# Mutating a nanobody against Sle1_026

The target is the Sle1_026 protein from Streptomyces.

Target sequence: MANAPTRPPTYRSGRRPPKGHRRVPRPMRDRLLTAAQRLDEAGFPDSAADVRAVAAPGGWTMLRAKDTAEKSSGTNLPLTIDRDLRDALKEKADEFGVTLGSVVADGFRKVVAGEWLPPKLARSSTANKVVLNVRVDDDLRKQVDAIKDRLTREAGYRVTQSSIAIAWMAEDLGVDVATVDTEPAE

Starting nanobody, numbered sequentially along the chain: QVQLVESGGGLVQTGDSLRLSCAASGRTFSNYSMGWFRQAPGKERELVAAIRRFSGRTYYADFAKGRFTISRDNAKNMLYLRMSSLKPEDTAVYYCAAQEGGRSLRSPENVDYWGQGTQVTVSS

Predicted starting complex, target first:
Amino acid sequence: MANAPTRPPTYRSGRRPPKGHRRVPRPMRDRLLTAAQRLDEAGFPDSAADVRAVAAPGGWTMLRAKDTAEKSSGTNLPLTIDRDLRDALKEKADEFGVTLGSVVADGFRKVVAGEWLPPKLARSSTANKVVLNVRVDDDLRKQVDAIKDRLTREAGYRVTQSSIAIAWMAEDLGVDVATVDTEPAE
Amino acid sequence: QVQLVESGGGLVQTGDSLRLSCAASGRTFSNYSMGWFRQAPGKERELVAAIRRFSGRTYYADFAKGRFTISRDNAKNMLYLRMSSLKPEDTAVYYCAAQEGGRSLRSPENVDYWGQGTQVTVSS
Repeated sequence: MANAPTRPPTYRSGRRPPKGHRRVPRPMRDRLLTAAQRLDEAGFPDSAADVRAVAAPGGWTMLRAKDTAEKSSGTNLPLTIDRDLRDALKEKADEFGVTLGSVVADGFRKVVAGEWLPPKLARSSTANKVVLNVRVDDDLRKQVDAIKDRLTREAGYRVTQSSIAIAWMAEDLGVDVATVDTEPAE
Repeated sequence: QVQLVESGGGLVQTGDSLRLSCAASGRTFSNYSMGWFRQAPGKERELVAAIRRFSGRTYYADFAKGRFTISRDNAKNMLYLRMSSLKPEDTAVYYCAAQEGGRSLRSPENVDYWGQGTQVTVSS
């Protein structure tokens, strides 16, 4: 069942707004603000904030600027991954309205905070591997590298940025993968 | 094994709000992805909302978006569903569900543990 929460609406006219900031007409702005209030009452505060942002002067332009800034962040982390797993992860990310890079960053933060230890994934019996590229903030990647030896001892297998990224994407997005039991060193 | 006990159901009117609770006991609560399912008479059990274990990522069925909020409190071993703007169509038995594996909780067959259910009836 593919009933993931959707991202807040984007402007969908197919036409770019006129030069300069376009203000939402007052009757439409009032309806949008009412919708945002209902979203707050229903327990969707992030969606409510997005709707309010669209109703504000320059809101459409601000949404586009945010998308551009996000794409220019981080450096490339290539992941060698089974093709079927890659496709499943992409499908789930689309359903949740997230990028795989943002999912990996969350996982890196979890391991740095000591809140999650990546399980060892069972090796695929097929040679059908592909490269999945994700972009992750450099400082966060350095933090993971600084603790890799400790993570390896705790996990009982060699832990890398790639193994963390793949295991966390499967975990967070709910893609079932086989794991191998390990014991911590010591 | 985990045991799940729902509470907070009842009879309410169209437009009302209601908060369901699910108390979990047994193994570590934080290792479970949790969800709410519902079943109306003559219909199949369907997902209402889910919350992913380690990330806390939430998922809502289309009918629940904008009206329902799932949340969890790992310190108290509690799962909640706040329902607002209730409609007669929301009348159903609501079930707490838990899953320990890495599978998606969106389908009933992936659920490892069910609660007994709590009735919600929304009158016109």

All structures and outcomes here are computed predictions, not laboratory measurements.

## Step 1

Problem: The binder changes Y to S at position 59, R to Y at 103 and S to N at 104. Y59 has no steady contact, R103 rests against target D176, and S104 grazes target G174. How does this look for binding?

Solution: Poor; predicted binding deteriorates, and the starting design remains the parent. No reliable pose emerges, so the contacts cannot identify a cause.

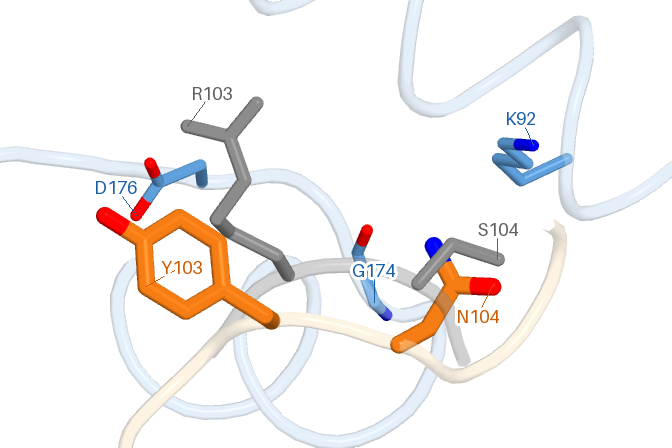
R to Y at 103 and S to N at 104 on the parent's pose, with old side chains gray, new ones orange and target K92, G174 and D176 blue. Each close-up shows one of several predicted models, with close polar atoms joined by dashes; the discussion ignores those that don't recur across predictions.

## Step 2

Problem: Binder S30, in CDR1, has no steady contact. What is the expected binding outcome of S to R at position 30?

Solution: Probably improved binding, making this the new parent. R30 finds no steady partner either, but the pose shifts and binder S55 now packs against target D172. The benefit may be indirect.

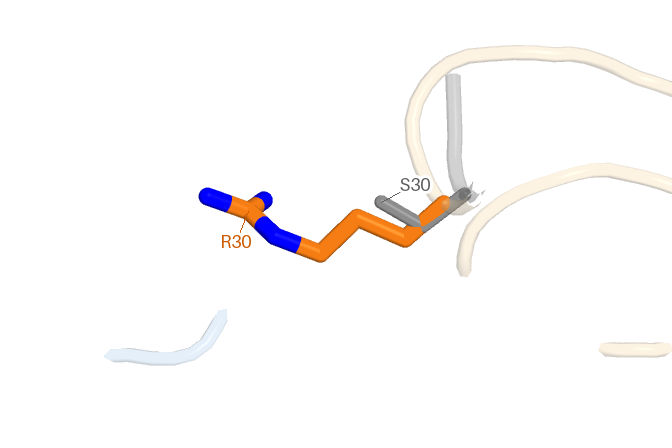
S to R at 30, with no target residue close enough to draw.

## Step 3

Problem: Binder R53, in CDR2, lies against target E171 and forms a salt bridge with it. Is R to Q at position 53 a gain or a loss?

Solution: Seemingly a large loss in predicted binding, with no convincing pose. Glutamine can hydrogen-bond but is shorter and neutral, suggesting that arginine's charge or reach matters here.

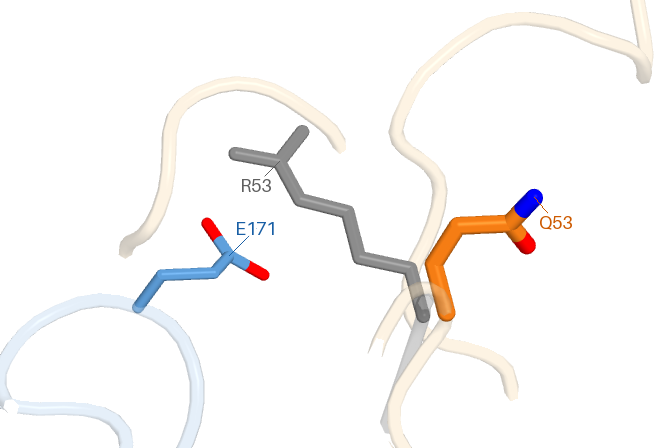
R to Q at 53 on the parent's pose, beside target E171.

## Step 4

Problem: The binder changes F to Y at position 54, E to R at 100 and R to F at 106. F54 touches target W116, W168 and E171, with a backbone hydrogen bond to K110. E100 has no steady contact, while R106 pairs with target E95 near the like-charged K92. True or false: the variant binds less well than the parent.

Solution: False; it is predicted to bind better and becomes the parent. Y54 keeps the old contacts, and F106 has no steady partner. R100 packs against target E183 and E186, salt-bridges E186 and hydrogen-bonds to the P184 backbone.

As the pose shifts, binder T28 and Y32 also reach target E186. Binder R52 trades its salt bridge with target E171 for a hydrogen bond to the D172 backbone, and binder R57 leaves target L173. Reversing the charge at 100 plausibly suits the target's acidic tail, though that mutation is not isolated.

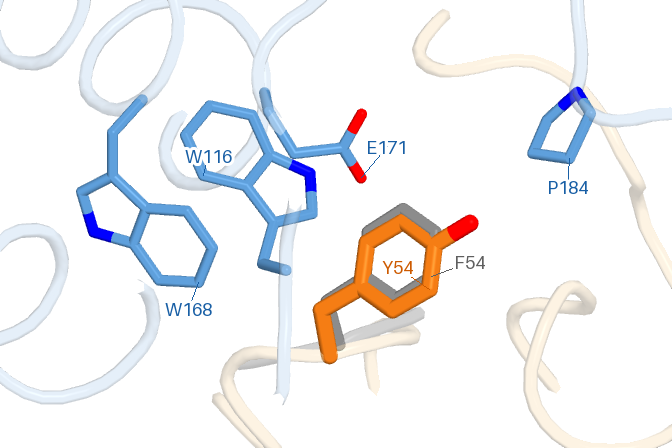
F to Y at 54, with target W116, W168, E171 and P184.

## Step 5

Problem: CDR3 changes G to T at position 102, S to L at 104 and F to R at 106. G102 brushes target G174, V175 and E183, S104 grazes target G174, and F106 has no steady contact. Does this hurt binding?

Solution: No, it is predicted to help, and all three mutations carry forward. T102 hydrogen-bonds to target D176, L104 settles against target K92, F96 and G174, and the restored R106 again sits near that positive K92.

Binder R52 regains its salt bridge to target E171 but stops packing against D172. Binder Y59 meets target F96, while binder R100 loses its packing with target E183. The added hydrogen bond and leucine's nonpolar surface may both contribute.

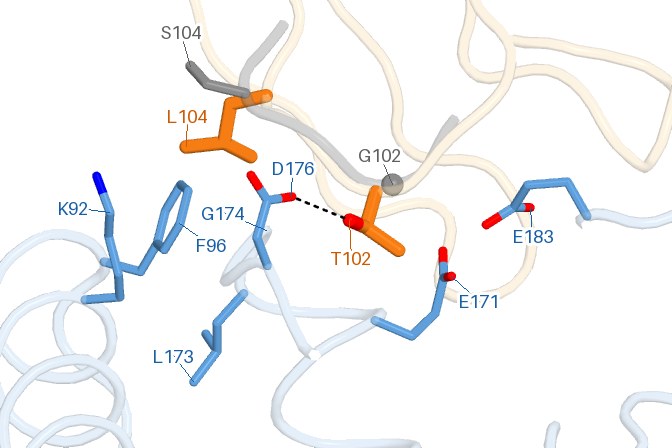
G to T at 102 and S to L at 104, with target residues including K92, F96, G174 and D176.

## Step 6

Problem: The binder changes R to A at position 27, R to M at 53 and Y to F at 54. R27 grazes target E186, R53 salt-bridges target E171 and E183, and Y54 contacts target K110, W116, W168 and E171. Does binding go up, go down or stay flat?

Solution: Sharply down in the prediction, with no dependable pose. Earlier parents carry F54, so suspicion falls mainly on uncharged M53, which cannot form salt bridges.

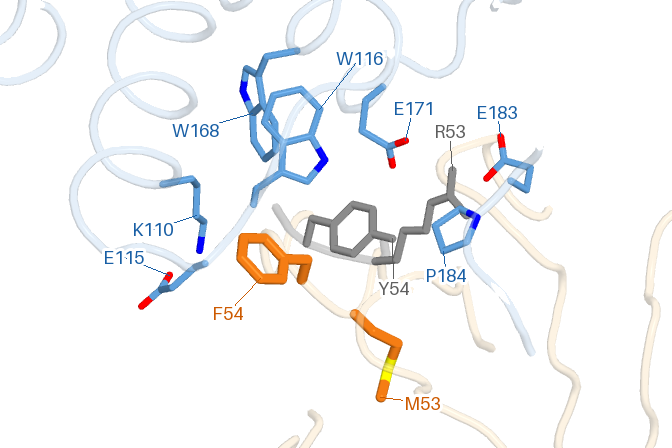
Y to F at 54 and R to M at 53 on the parent's pose, near target W116, W168, E171 and E183.

## Step 7

Problem: The binder changes R to Y at position 27, N to E at 31 and R to M at 57. R27 brushes target E186, N31 touches target P184, and R57 lies against target F96 while salt-bridging D172. How does this look for binding?

Solution: Very poor; modelled binding deteriorates greatly and the pose becomes uncertain. Each mutation makes the binder less positive, which probably suits this acidic surface badly.

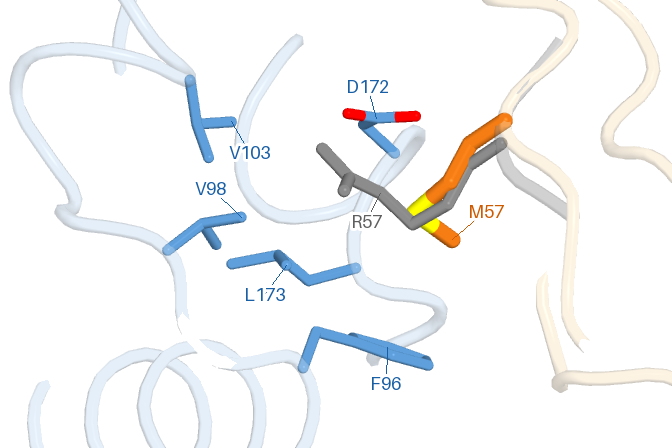
R to M at 57, with target F96, V98, V103, D172 and L173.

## Step 8

Problem: The binder changes T to S at position 28, R to F at 57 and R to K at 103. T28 skims target A185 and E186, R57 engages target F96 and D172, and R103 brushes target G174 and D176. What is the expected outcome?

Solution: Probably much diminished binding, without a settled pose. The mutations at 28 and 103 are conservative and peripheral, so losing the salt bridge at 57 is the likelier cause.

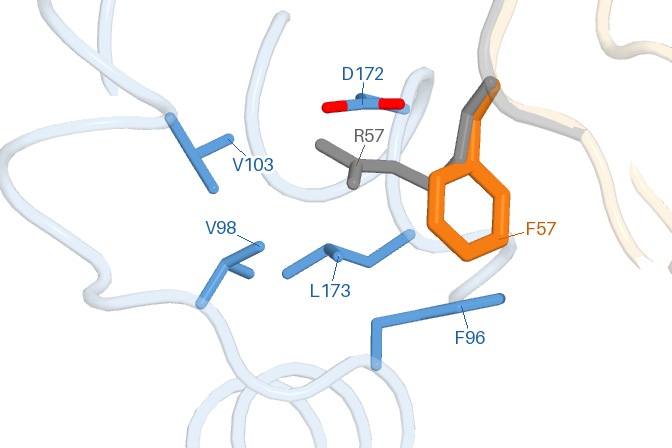
R to F at 57 on the parent's pose, near target F96 and D172.

## Step 9

Problem: Binder R52 salt-bridges target E171 and hydrogen-bonds to the backbones of E171 and D172. Would you call R to F at position 52 a gain or a loss?

Solution: Seemingly a heavy loss in computed binding, and the binder cannot be placed reliably. Phenylalanine's side chain has neither charge nor hydrogen-bond donors, which likely explains the drop.

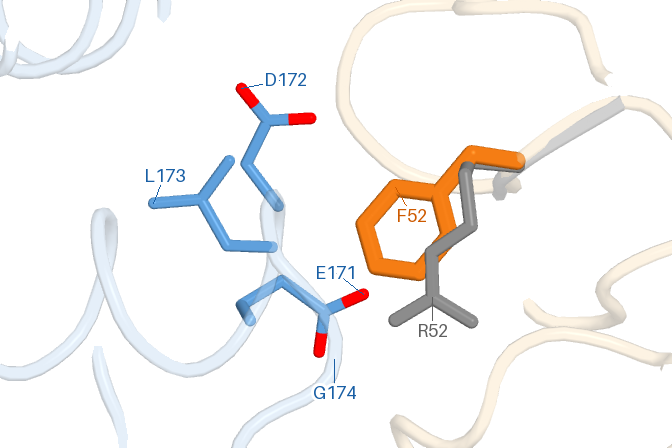
R to F at 52 on the parent's pose, with target E171, D172, L173 and G174.

## Step 10

Problem: The binder changes T to N at position 28, R to L at 57 and T to H at 102. T28 grazes target A185 and E186, R57 contacts target F96 and D172, and T102 hydrogen-bonds to target D176. True or false: the variant binds less well than the parent.

Solution: True, it is predicted to bind far less well, with no trustworthy pose. Leucine cannot keep arginine's salt bridge, and histidine may disrupt threonine's hydrogen bond. Either could contribute.

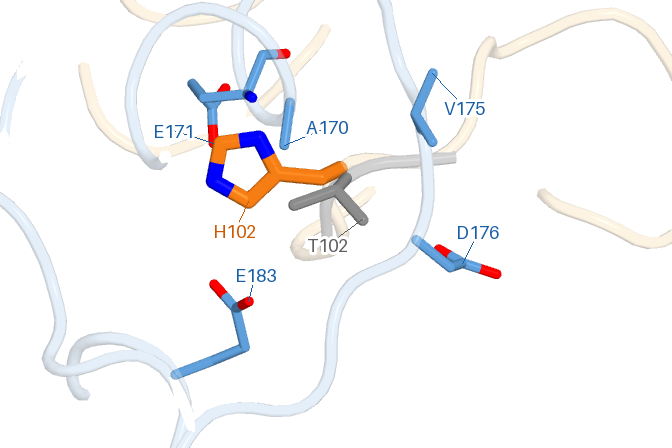
T to H at 102 on the parent's pose, near target V175, D176 and E183.

## Step 11

Problem: Binder Y54 sits against target W116, W168 and E171, with a backbone hydrogen bond to K110. Does Y to F at position 54 hurt binding?

Solution: No, predicted binding is essentially unchanged, and the parent keeps Y54. F54 makes the same contacts, and binder R103 gains packing against target D176. The hydroxyl appears dispensable, pointing to the other mutations as the drivers in steps 4 and 6.

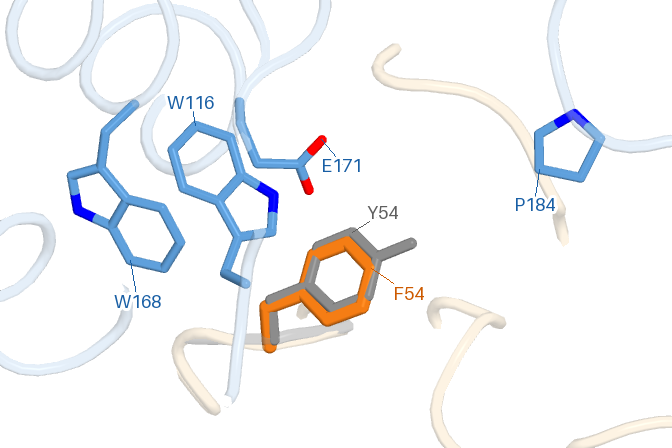
Y to F at 54, with target W116, W168, E171 and P184.

## Step 12

Problem: Binder S55 nestles against target W168 and D172, hydrogen-bonding to the latter. Up, down or flat: how does S to Y at position 55 affect binding?

Solution: Far down, as modelled, with no clear pose. Tyrosine also has a hydroxyl, but its bulky ring probably crowds the site and carries that group out of position.

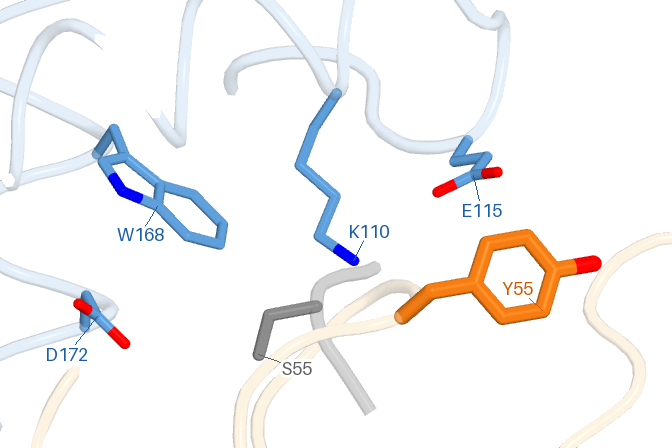
S to Y at 55, with target K110, E115, W168 and D172.

## Step 13

Problem: Binder R57 combines packing against target F96 with a salt bridge to D172. How does R to I at position 57 look for binding?

Solution: Very poor; predicted binding falls steeply and the pose is unresolved. This mutation stands alone, supporting the inference from steps 7, 8 and 10 that nonpolar bulk cannot replace arginine's charged tip.

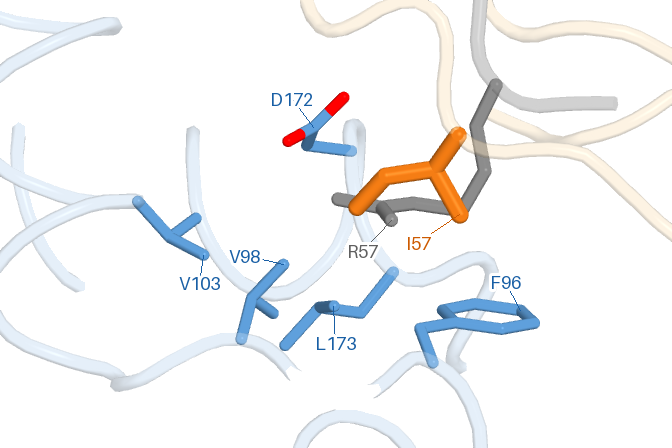
R to I at 57, with target F96, V98, V103, D172 and L173.

## Step 14

Problem: The binder changes Y to N at position 54, S to N at 55 and R to I at 103. Y54 contacts target K110, W116, W168 and E171, S55 meets target W168 and D172, and R103 skims target G174 and D176. What is the expected outcome?

Solution: Probably greatly diminished binding, with no reliable placement. Removing the ring beside the tryptophans and enlarging position 55 are both plausible causes, though the mutation at 103 may also matter.

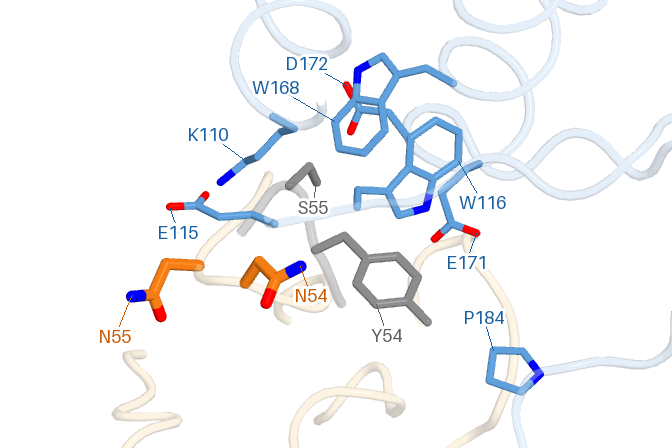
Y to N at 54 and S to N at 55 on the parent's pose, near target W116, W168 and D172.

## Step 15

Problem: Binder R27 makes only glancing contact with target E186. Is R to K at position 27 a gain or a loss?

Solution: Seemingly neither; predicted binding is a wash, and the parent stays. K27 has no steady contact, consistent with a peripheral position tolerating a swap that preserves charge.

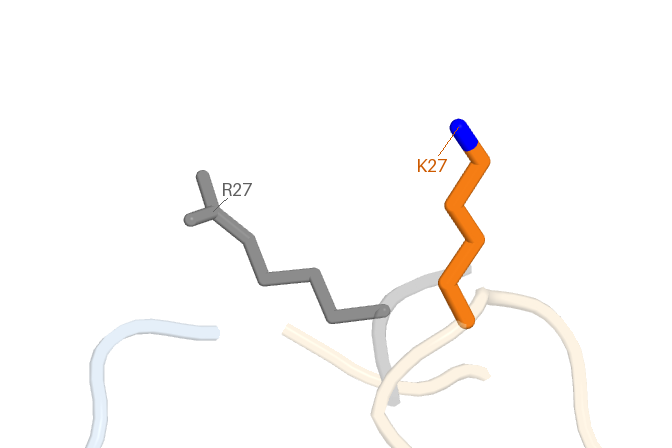
R to K at 27, with the parent laid onto the new pose and no target residue close enough to draw.

## The final design

The best design comes from step 5 and is predicted to bind far better than the start, in a confidently modelled pose. It carries S to R at position 30, F to Y at 54, E to R at 100, G to T at 102 and S to L at 104.

Final sequence: QVQLVESGGGLVQTGDSLRLSCAASGRTFRNYSMGWFRQAPGKERELVAAIRRYSGRTYYADFAKGRFTISRDNAKNMLYLRMSSLKPEDTAVYYCAAQRGTRLLRSPENVDYWGQGTQVTVSS

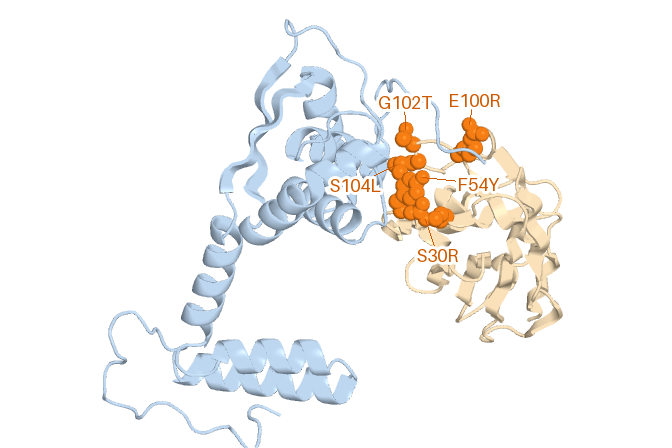
The final complex, with the target pale blue, the binder pale orange and side chains that differ from the start as orange spheres.

## What this target wants

The predictions favor a positive CDR2 facing target E171 and D172, with arginine at binder positions 52, 53 and 57. Among these sit an aromatic ring at 54, either F or Y, against target W116 and W168, and a small serine at 55 that hydrogen-bonds to target D172.

Around that core, the favored CDR3 offers positive R100 to target E186, polar T102 to target D176 and nonpolar L104 to target F96, although each arrives alongside other mutations. Binder R30 is also favored and reaches the backbone of target E115 in the final model.

The predictions argue against replacing the CDR2 arginines with neutral residues or putting a bulky side chain at 55. Less certainly, they also discourage giving up the ring at 54.